The target is an HPt domain-containing protein from Burkholderiaceae: MTGGGVHGMKAATFCPDSYFVNARARDLVGDDERAVRRLLELIAETNRSTLVSLHQSFEAGRWGELASAAHRMAGSARMLGHDELIAVLSDLEAAARTQDRERATAHMPLIAEALACLGKSIEEALKDSTGAGQ

The starting binder is a nanobody, numbered sequentially along its chain: QLQLVESGGGLVQPGGSLRLSCEASGFTFDSYFNGWYRQAPGKQRELVAFIFLGQSPAYADSVKGRFTISRDNAKNTVYLQMNSLRPEDTAIYYCAAAHDSGDSFKRYWGKGTPVTVSS

Modelled complex:
């Protein structure tokens, strides 16, 4: 099987939990709770806005914009070490650069599912930090 | 080989300014995270400022309004402009970048550049 993980990916199997997400943020910005919270908020904001851009550019056939949005979201996934999401987004970027609609179409629901799960994990991590800062 | 080299540190009077530079070699800046950290003697290393995806700088409360982080992709360099310096800003300043070397992010550190703020 050589499909870059797309065909075999299951969102539930590869969804990082809130502990993993928190640990990755701490690895990057240290143990300062305000910095950790800020990074997680930026990641969540970027993921949400970029998902909108992905959908809009995909529906409109704007391949350059789709490739750019996939690249940005892969960067966000790299911050959290979400290797399976990185792989799917990198393949979507490649599909967009070759204007391969069929391949791009196959990835869109996988990305949406993975981001929904990741969004829950980030939300849970932020709830732990809000108790201290409120 | 991936390297980060800081420069621009030194001795400065309170109220003065310094501009730190961090030049990357061995990779093109397409990094998704660039940060400046500092470590005062006897203290833990702490975050000063970071850029996420080249857009939304964030700052530690102690430096907000006085320090500005920026990135010049053409020069493969990250900067920290430090204004209105105070004695408590005295530390070794470290540049960090998260870069994908074929795995998940690895955080790379510079060797540090010392900053001393004193009269």
């Amino acid at each position: 099987m050589t499909g870059g993980g797309v065909h075999g990916m299951k969102a539930a199997t590869f969804c990082p939990d809130s502990y993993f997400v928190n640990a990755r943020a701490r690895d990057l910005v240290g143990d300062d709770e305000r910095a950790v919270r800020r990074l997680l908020e930026l990641i969540a904001e970027t993921n949400r806005s970029t998902l909108v851009s992905l959908h809009q550019s995909f529906e409109a056939g704007r391949w350059g914009e789709l490739a750019s949005a996939a690249h940005r979201m892969a960067g966000s996934a790299r911050m959290l070490g979400h290797d399976e999401l990185i792989a799917v987004l990198s393949d979507l970027e490649a599909a967009a650069r070759t204007q391969d609609r069929e391949r791009a179409t196959a990835h869109m629901p996988l990305i949406a599912e993975a981001l929904a799960c990741l969004g829950k994990s980030i939300e849970e991590a932020l709830k732990d930090s809000t108790g201290a800062g409120q | 080989q991936l390297q980060l080299v800081e420069s621009g540190g030194g001795l400065v009077q309170p109220g003065g300014s310094l501009r730190l530079s961090c030049e990357a070699s061995g990779f093109t800046f397409d990094s998704y995270f660039n940060g400046w950290y500092r470590q005062a003697p006897g203290k833990q290393r702490e975050l000063v400022a970071f850029i996420f995806l080249g857009q939304s700088p964030a700052y530690a409360d102690s430096v907000k309004g006085r320090f500005t982080i920026s990135r010049d992709n053409a020069k493969n360099t990250v900067y920290l402009q430090m204004n209105s310096l105070r004695p408590e800003d005295t530390a070794i300043y470290y540049c960090a970048a998260a870069h994908d070397s074929g795995d998940s992010f690895k955080r790379y550190w510079g060797k540090g550049t010392p900053v001393t703020v004193s009269s």

All structures and outcomes here are computed predictions, not laboratory measurements.

## Step 1: F105I

In the binder's CDR3, F105 rests against target residues R78 and M79. The prediction flags the F105I mutation as probably giving looser binding than the starting design. Isoleucine has no reliably predicted placement, so its contacts cannot be read. A short, branched side chain may be a poor substitute for the broad ring, and F105 stays.

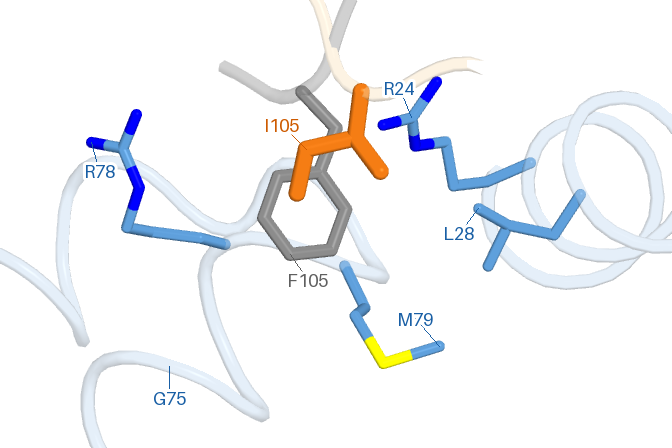
F105I is shown with the old side chain in gray, the new one in orange, and target residues including R78 and M79 in blue. Here and below, any dashes link polar atoms that lie close in one sampled model; some don't hold up in repeat predictions, and the text doesn't count them.

## Step 2: S104G

The neighboring CDR3 residue, S104, makes no consistent contact with the target. The S104G variant is predicted to bind about as strongly as the starting design. Glycine finds no partner either, which suggests that this side chain contributes little. Serine is retained.

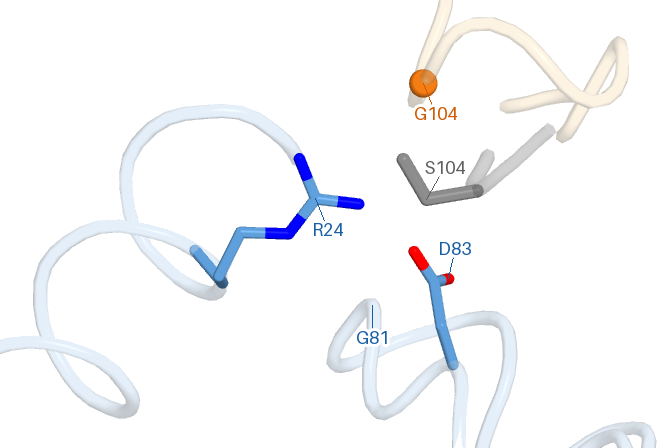
S104G is shown with target residues R24, G81 and D83.

## Step 3: F52Y

F52 in CDR2 covers a largely hydrophobic target patch of L42, I43, T46, S76 and M79. The model suggests that F52Y leaves affinity about where it was. Tyrosine keeps most of the packing and hydrogen-bonds to S76, while binder Y32 loses its hydrogen bond to target H71. The added hydroxyl seems tolerated without net benefit, and it is not carried forward.

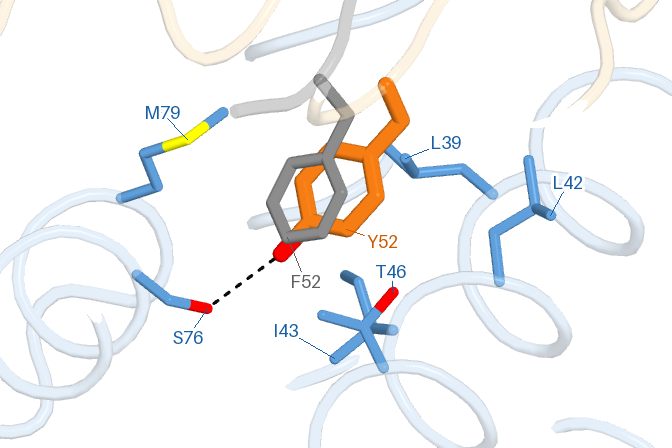
F52Y appears among target residues L42, I43, T46, S76 and M79.

## Step 4: A58Y

The small CDR2 residue A58 touches target R38. The prediction flags A58Y as probably binding far more tightly than the starting design. Tyrosine lies against target R34, A35 and R38, and hydrogen-bonds to D32 and the backbone of A35. Its ring likely covers helical surface that alanine cannot reach, with the hydroxyl suiting the polar surroundings. This variant becomes the best design so far.

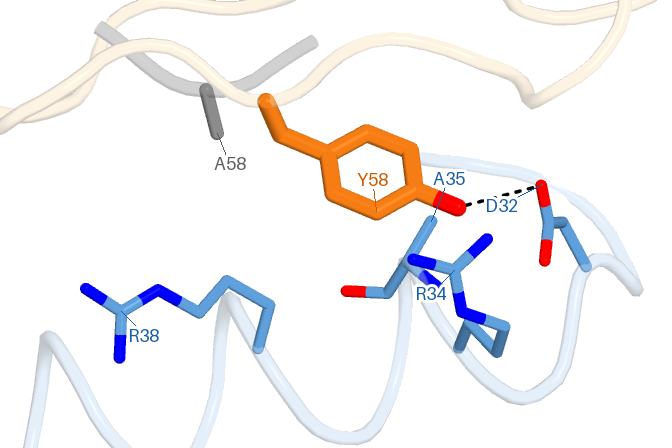
A58Y is drawn beside target residues D32, R34, A35 and R38.

## Step 5: F50N

With Y58 in place, F50 in CDR2 contacts target V29, A35, R38, L39 and L42. The F50N variant is expected to bind much less strongly than the best design so far. The predicted arrangement is too uncertain to assign new contacts, but a small polar amide is plausibly a poor match for this mostly nonpolar surface. F50 stays.

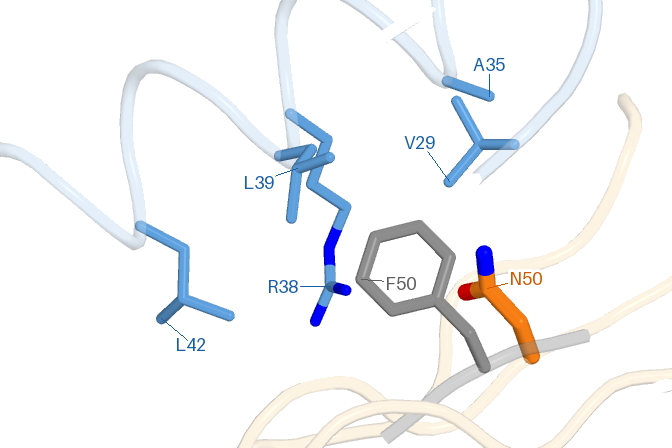
F50N is shown with target residues V29, A35, R38, L39 and L42.

## Step 6: R107M

R107 in CDR3 leans on target L28 and hydrogen-bonds to the backbone of D27. The model suggests that R107M leaves affinity essentially unchanged. Methionine keeps the L28 contact without the hydrogen bond, and binder F105 loses its own contact with L28. Arginine's charged tip therefore appears dispensable, though with no gain the mutation is set aside.

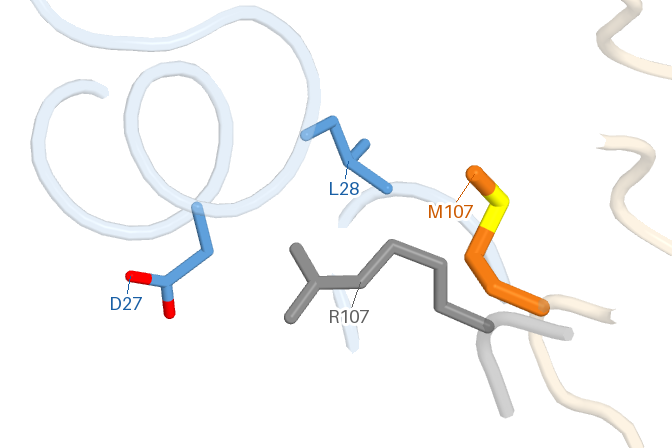
R107M appears next to target residues D27 and L28.

## Step 7: F52L

In the best design so far, binder F52 sits against target L39, L42, I43 and M79. Replacing it with leucine is predicted to loosen binding. Leucine reaches only L39 and L42, and binder F33 also loses contact with M79. Hydrophobic character alone seems insufficient without the ring's reach, so F52 is kept.

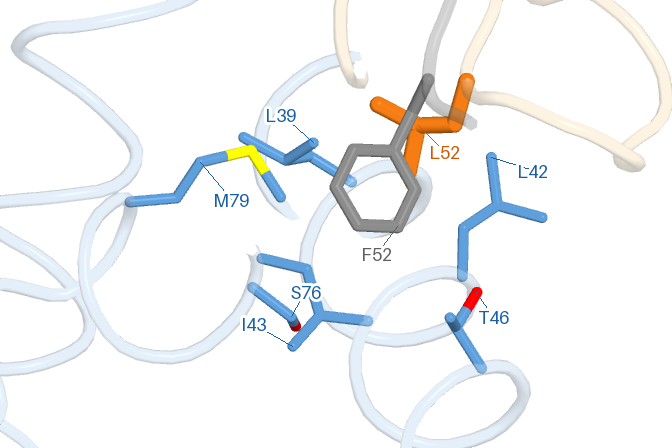
F52L is drawn with target residues L39, L42, I43 and M79.

## Step 8: F50V

This mutation puts valine in place of the CDR2 ring that spans target V29, A35, R38, L39 and L42. The F50V variant is predicted to bind far less strongly. Valine makes no lasting target contact, and binder Y58 loses its hydrogen bond to the A35 backbone. Although nonpolar, valine is likely too short to fill this space, and it is dropped.

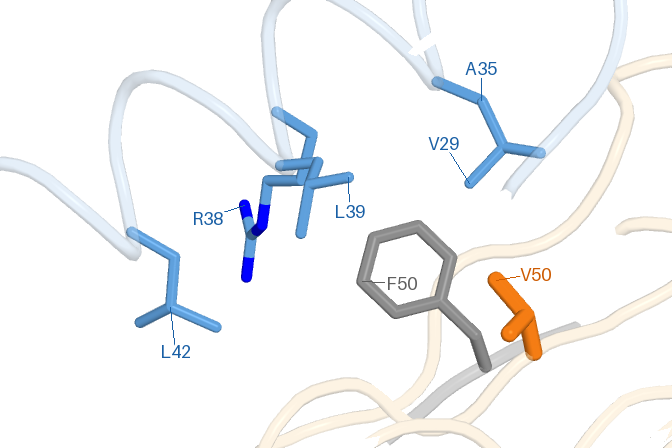
F50V is shown facing target residues V29, A35, R38, L39 and L42.

## Step 9: F33V

F33 in CDR1 touches target L28, V29 and M79. The model suggests that affinity after F33V stays about the same. Valine keeps only L28, while binder S56 picks up target L42 and binder F105 picks up target R24. Other contacts lapse, including the bond from binder Y58 to target D32. The shifts may offset one another, or this ring may simply matter little. The design keeps F33.

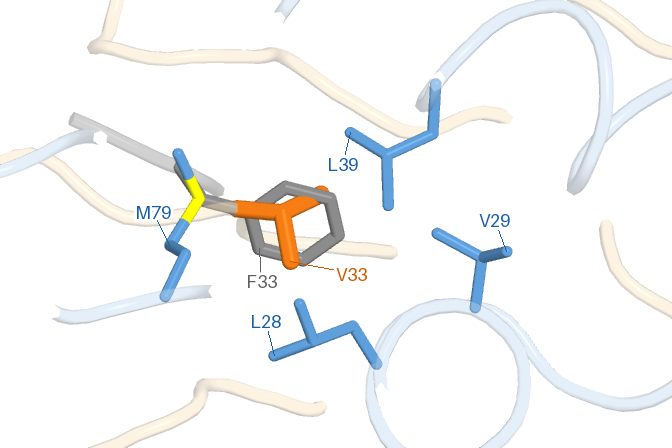
F33V appears with target residues L28, V29, L39 and M79.

## Step 10: F29T

Binder F29, also in CDR1, has no stable contact with the target. F29T is flagged as indistinguishable in predicted affinity from the best design so far. Threonine does not engage the target either, consistent with a position outside the binding surface. The mutation is not adopted.

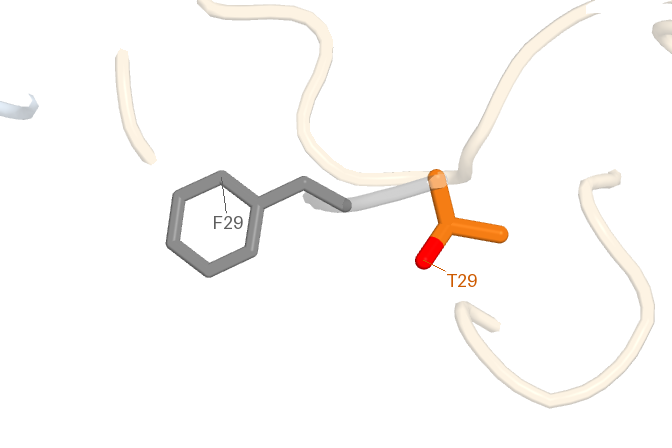
F29T is shown with the old binder laid onto the new pose and no target residue near enough to draw.

## Step 11: Q55T

Q55 in CDR2 lies against target L42. The Q55T variant is expected to bind about as strongly as the best design so far. Threonine preserves that contact, and binder D61 gains packing against target R34. Either polar side chain apparently offers enough surface to meet L42, and Q55 remains.

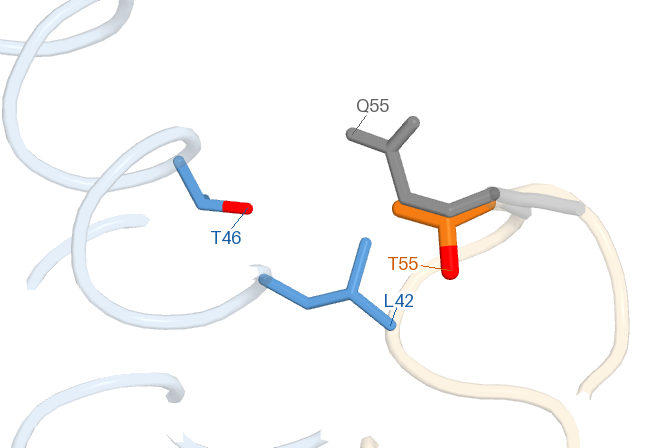
Q55T is drawn near target residues L42 and T46.

## Step 12: F50I

Isoleucine now replaces binder F50, whose ring meets target V29, A35, R38, L39 and L42. The model suggests that F50I leaves affinity far lower than before. Isoleucine only grazes V29, and binder F52, Q55 and Y58 lose contacts too. A branched side chain likely cannot reproduce the flat ring's fit, which may also help seat the rest of CDR2. F50 is retained.

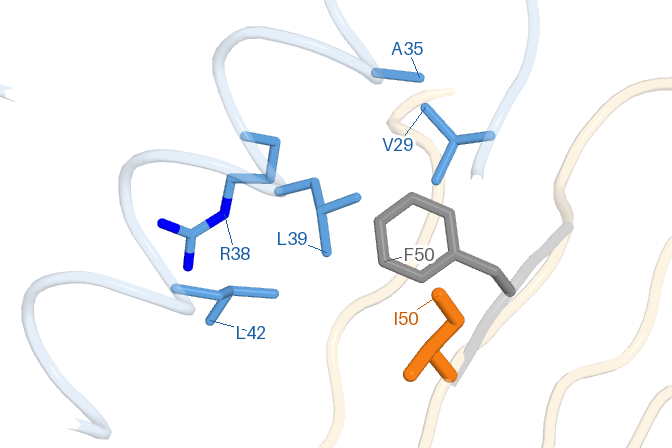
F50I appears among target residues V29, A35, R38, L39 and L42.

## Step 13: F50W

Tryptophan puts a larger aromatic group where binder F50 meets that same patch around target V29 and L39. The prediction flags F50W as probably much looser in binding than the best design so far. No dependable pose emerges, so crowding is only a possible explanation. Together with the smaller replacements, the result suggests a space closely matched to phenylalanine, which stays.

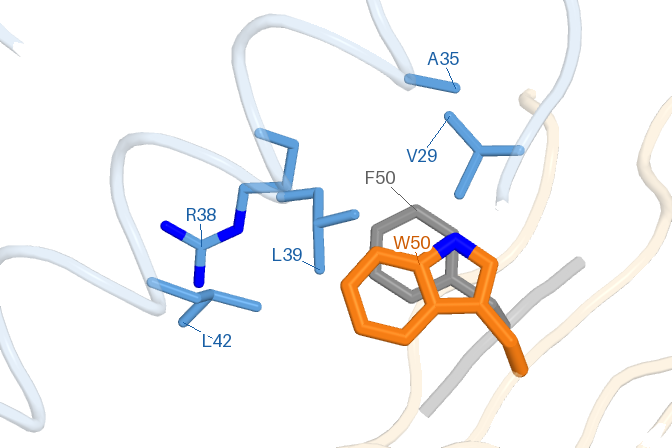
F50W is shown against target residues V29, A35, R38, L39 and L42.

## Step 14: F52V

Valine shortens binder F52, which contacts target L39, L42, I43 and M79. The F52V variant is predicted to bind less strongly. Only the M79 contact survives at this position, while binder F33 loses M79 and binder Y58 loses its bond to target D32. As with leucine, reduced coverage of the hydrophobic patch is the likely cause, and the mutation is discarded.

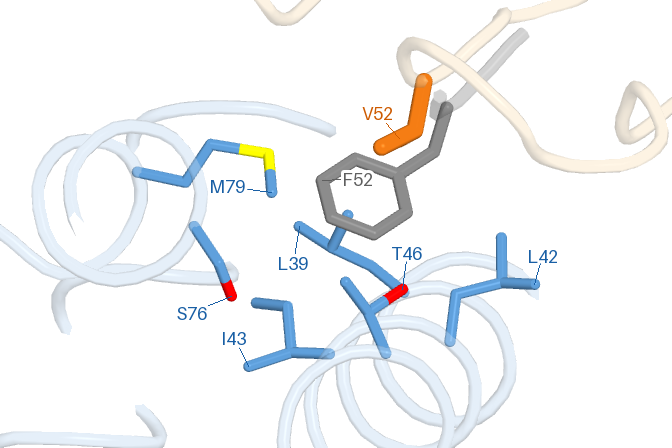
F52V is drawn beside target residues L39, L42, I43 and M79.

## Step 15: D100A

D100 in CDR3 lies against target R78 and forms a salt bridge with it. The model suggests that D100A leaves affinity higher than before. Alanine touches target R24, and its backbone hydrogen-bonds to the backbone of R78. Binder G102 gains a backbone hydrogen bond to target D83, although binder F105 leaves R78. The small, neutral residue may let the loop settle into an arrangement worth more than the salt bridge, whose charges are costly to strip of water. D100A joins A58Y in the best design so far.

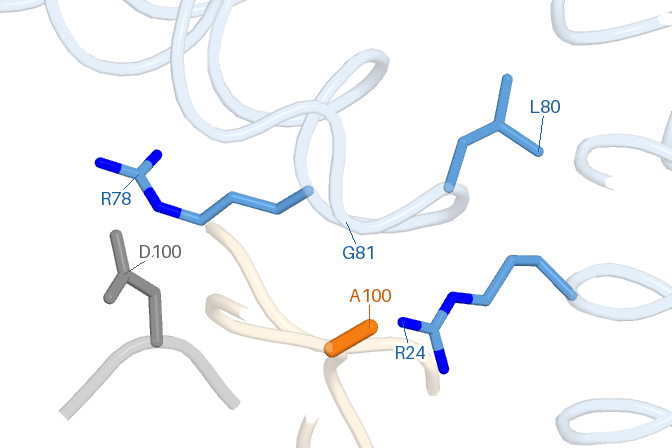
D100A is shown with target residues R24, R78, L80 and G81, with the old binder laid onto the new pose.

## Step 16: G102A

G102 in CDR3 now makes backbone hydrogen bonds to target R24 and D83. Adding a methyl group through G102A is predicted to loosen binding relative to the best design so far. Alanine holds neither bond, and binder F52 and L53 lose some packing. The loop may need a backbone shape or close approach that glycine allows, so G102 stays.

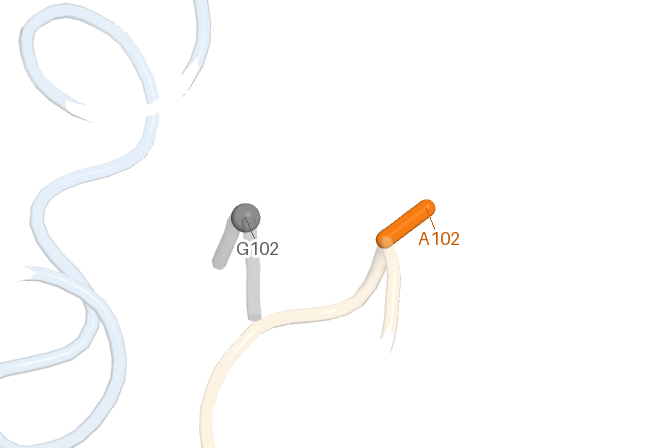
G102A is shown with the old binder superimposed on the new pose and no target residue close enough to draw.

## Step 17: Y58S

At this stage, Y58 in CDR2 rests on target R34, A35 and R38. The Y58S variant is expected to bind much less strongly. Serine touches only R38, as the original alanine does, and binder F50 loses target V29. A hydroxyl on a short side chain apparently cannot replace the ring's broad packing. Tyrosine is kept.

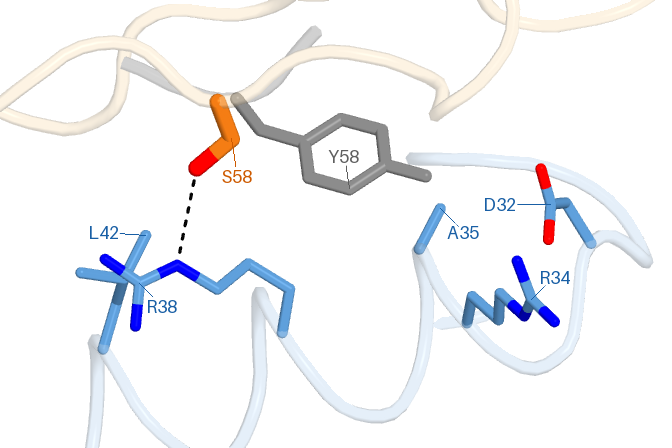
Y58S appears with target residues D32, R34, A35 and R38.

## Step 18: G102P

Proline replaces binder G102, the backbone partner of target R24 and D83. The model suggests that G102P lowers affinity. Proline merely brushes D83, and the hydrogen bonds disappear. It restricts the backbone and lacks an amide hydrogen, but since alanine also fares worse, the shared cause is more likely the loss of glycine's small size or flexibility. The mutation is not kept.

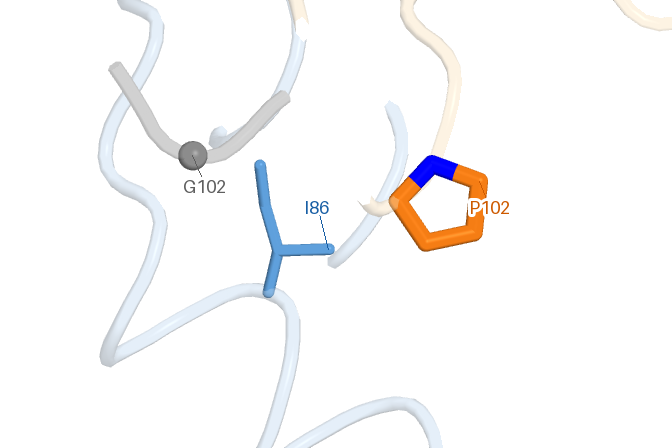
G102P is shown with target residue I86, with the old binder laid onto the new pose.

## The resulting design

The best design overall carries A58Y and D100A: QLQLVESGGGLVQPGGSLRLSCEASGFTFDSYFNGWYRQAPGKQRELVAFIFLGQSPYYADSVKGRFTISRDNAKNTVYLQMNSLRPEDTAIYYCAAAHASGDSFKRYWGKGTPVTVSS

It is predicted to bind far more strongly than the starting design, with moderate confidence in the modelled interface.

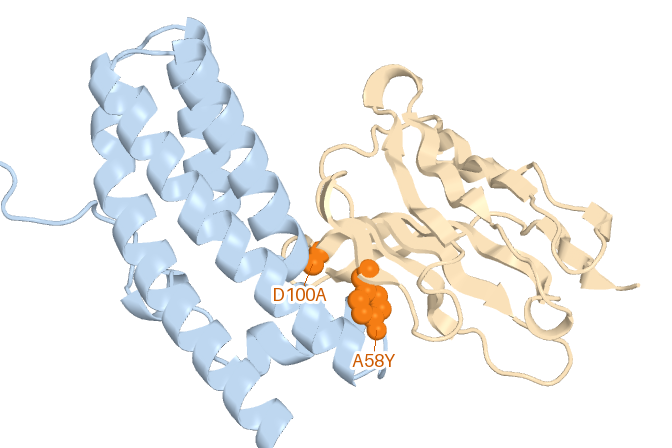
The final complex shows the target in pale blue, the binder in pale orange, and the side chains that differ from the start as orange spheres.

## What this target wants from a binder

The predictions favor an interface carried by aromatic residues in CDR2. Binder position 50 is the most demanding: phenylalanine fits the patch around target V29, L39 and L42, while asparagine, valine, isoleucine and tryptophan all bring large predicted losses. Position 52 accepts phenylalanine or tyrosine against target L42, I43 and M79, but does less well with leucine or valine. Position 58 strongly favors tyrosine over alanine or serine along target R34, A35 and R38.

In CDR3, the predictions favor alanine over aspartate at 100 and glycine at 102, which together accompany backbone hydrogen bonds to target R24, R78 and D83. Phenylalanine is preferred to isoleucine at 105, at least in the starting design. Binder positions 29, 33, 55, 104 and 107 each tolerate the one replacement tried. The changes to avoid, on these predictions, are shrinking the CDR2 rings, enlarging the one at 50, and giving position 102 a side chain.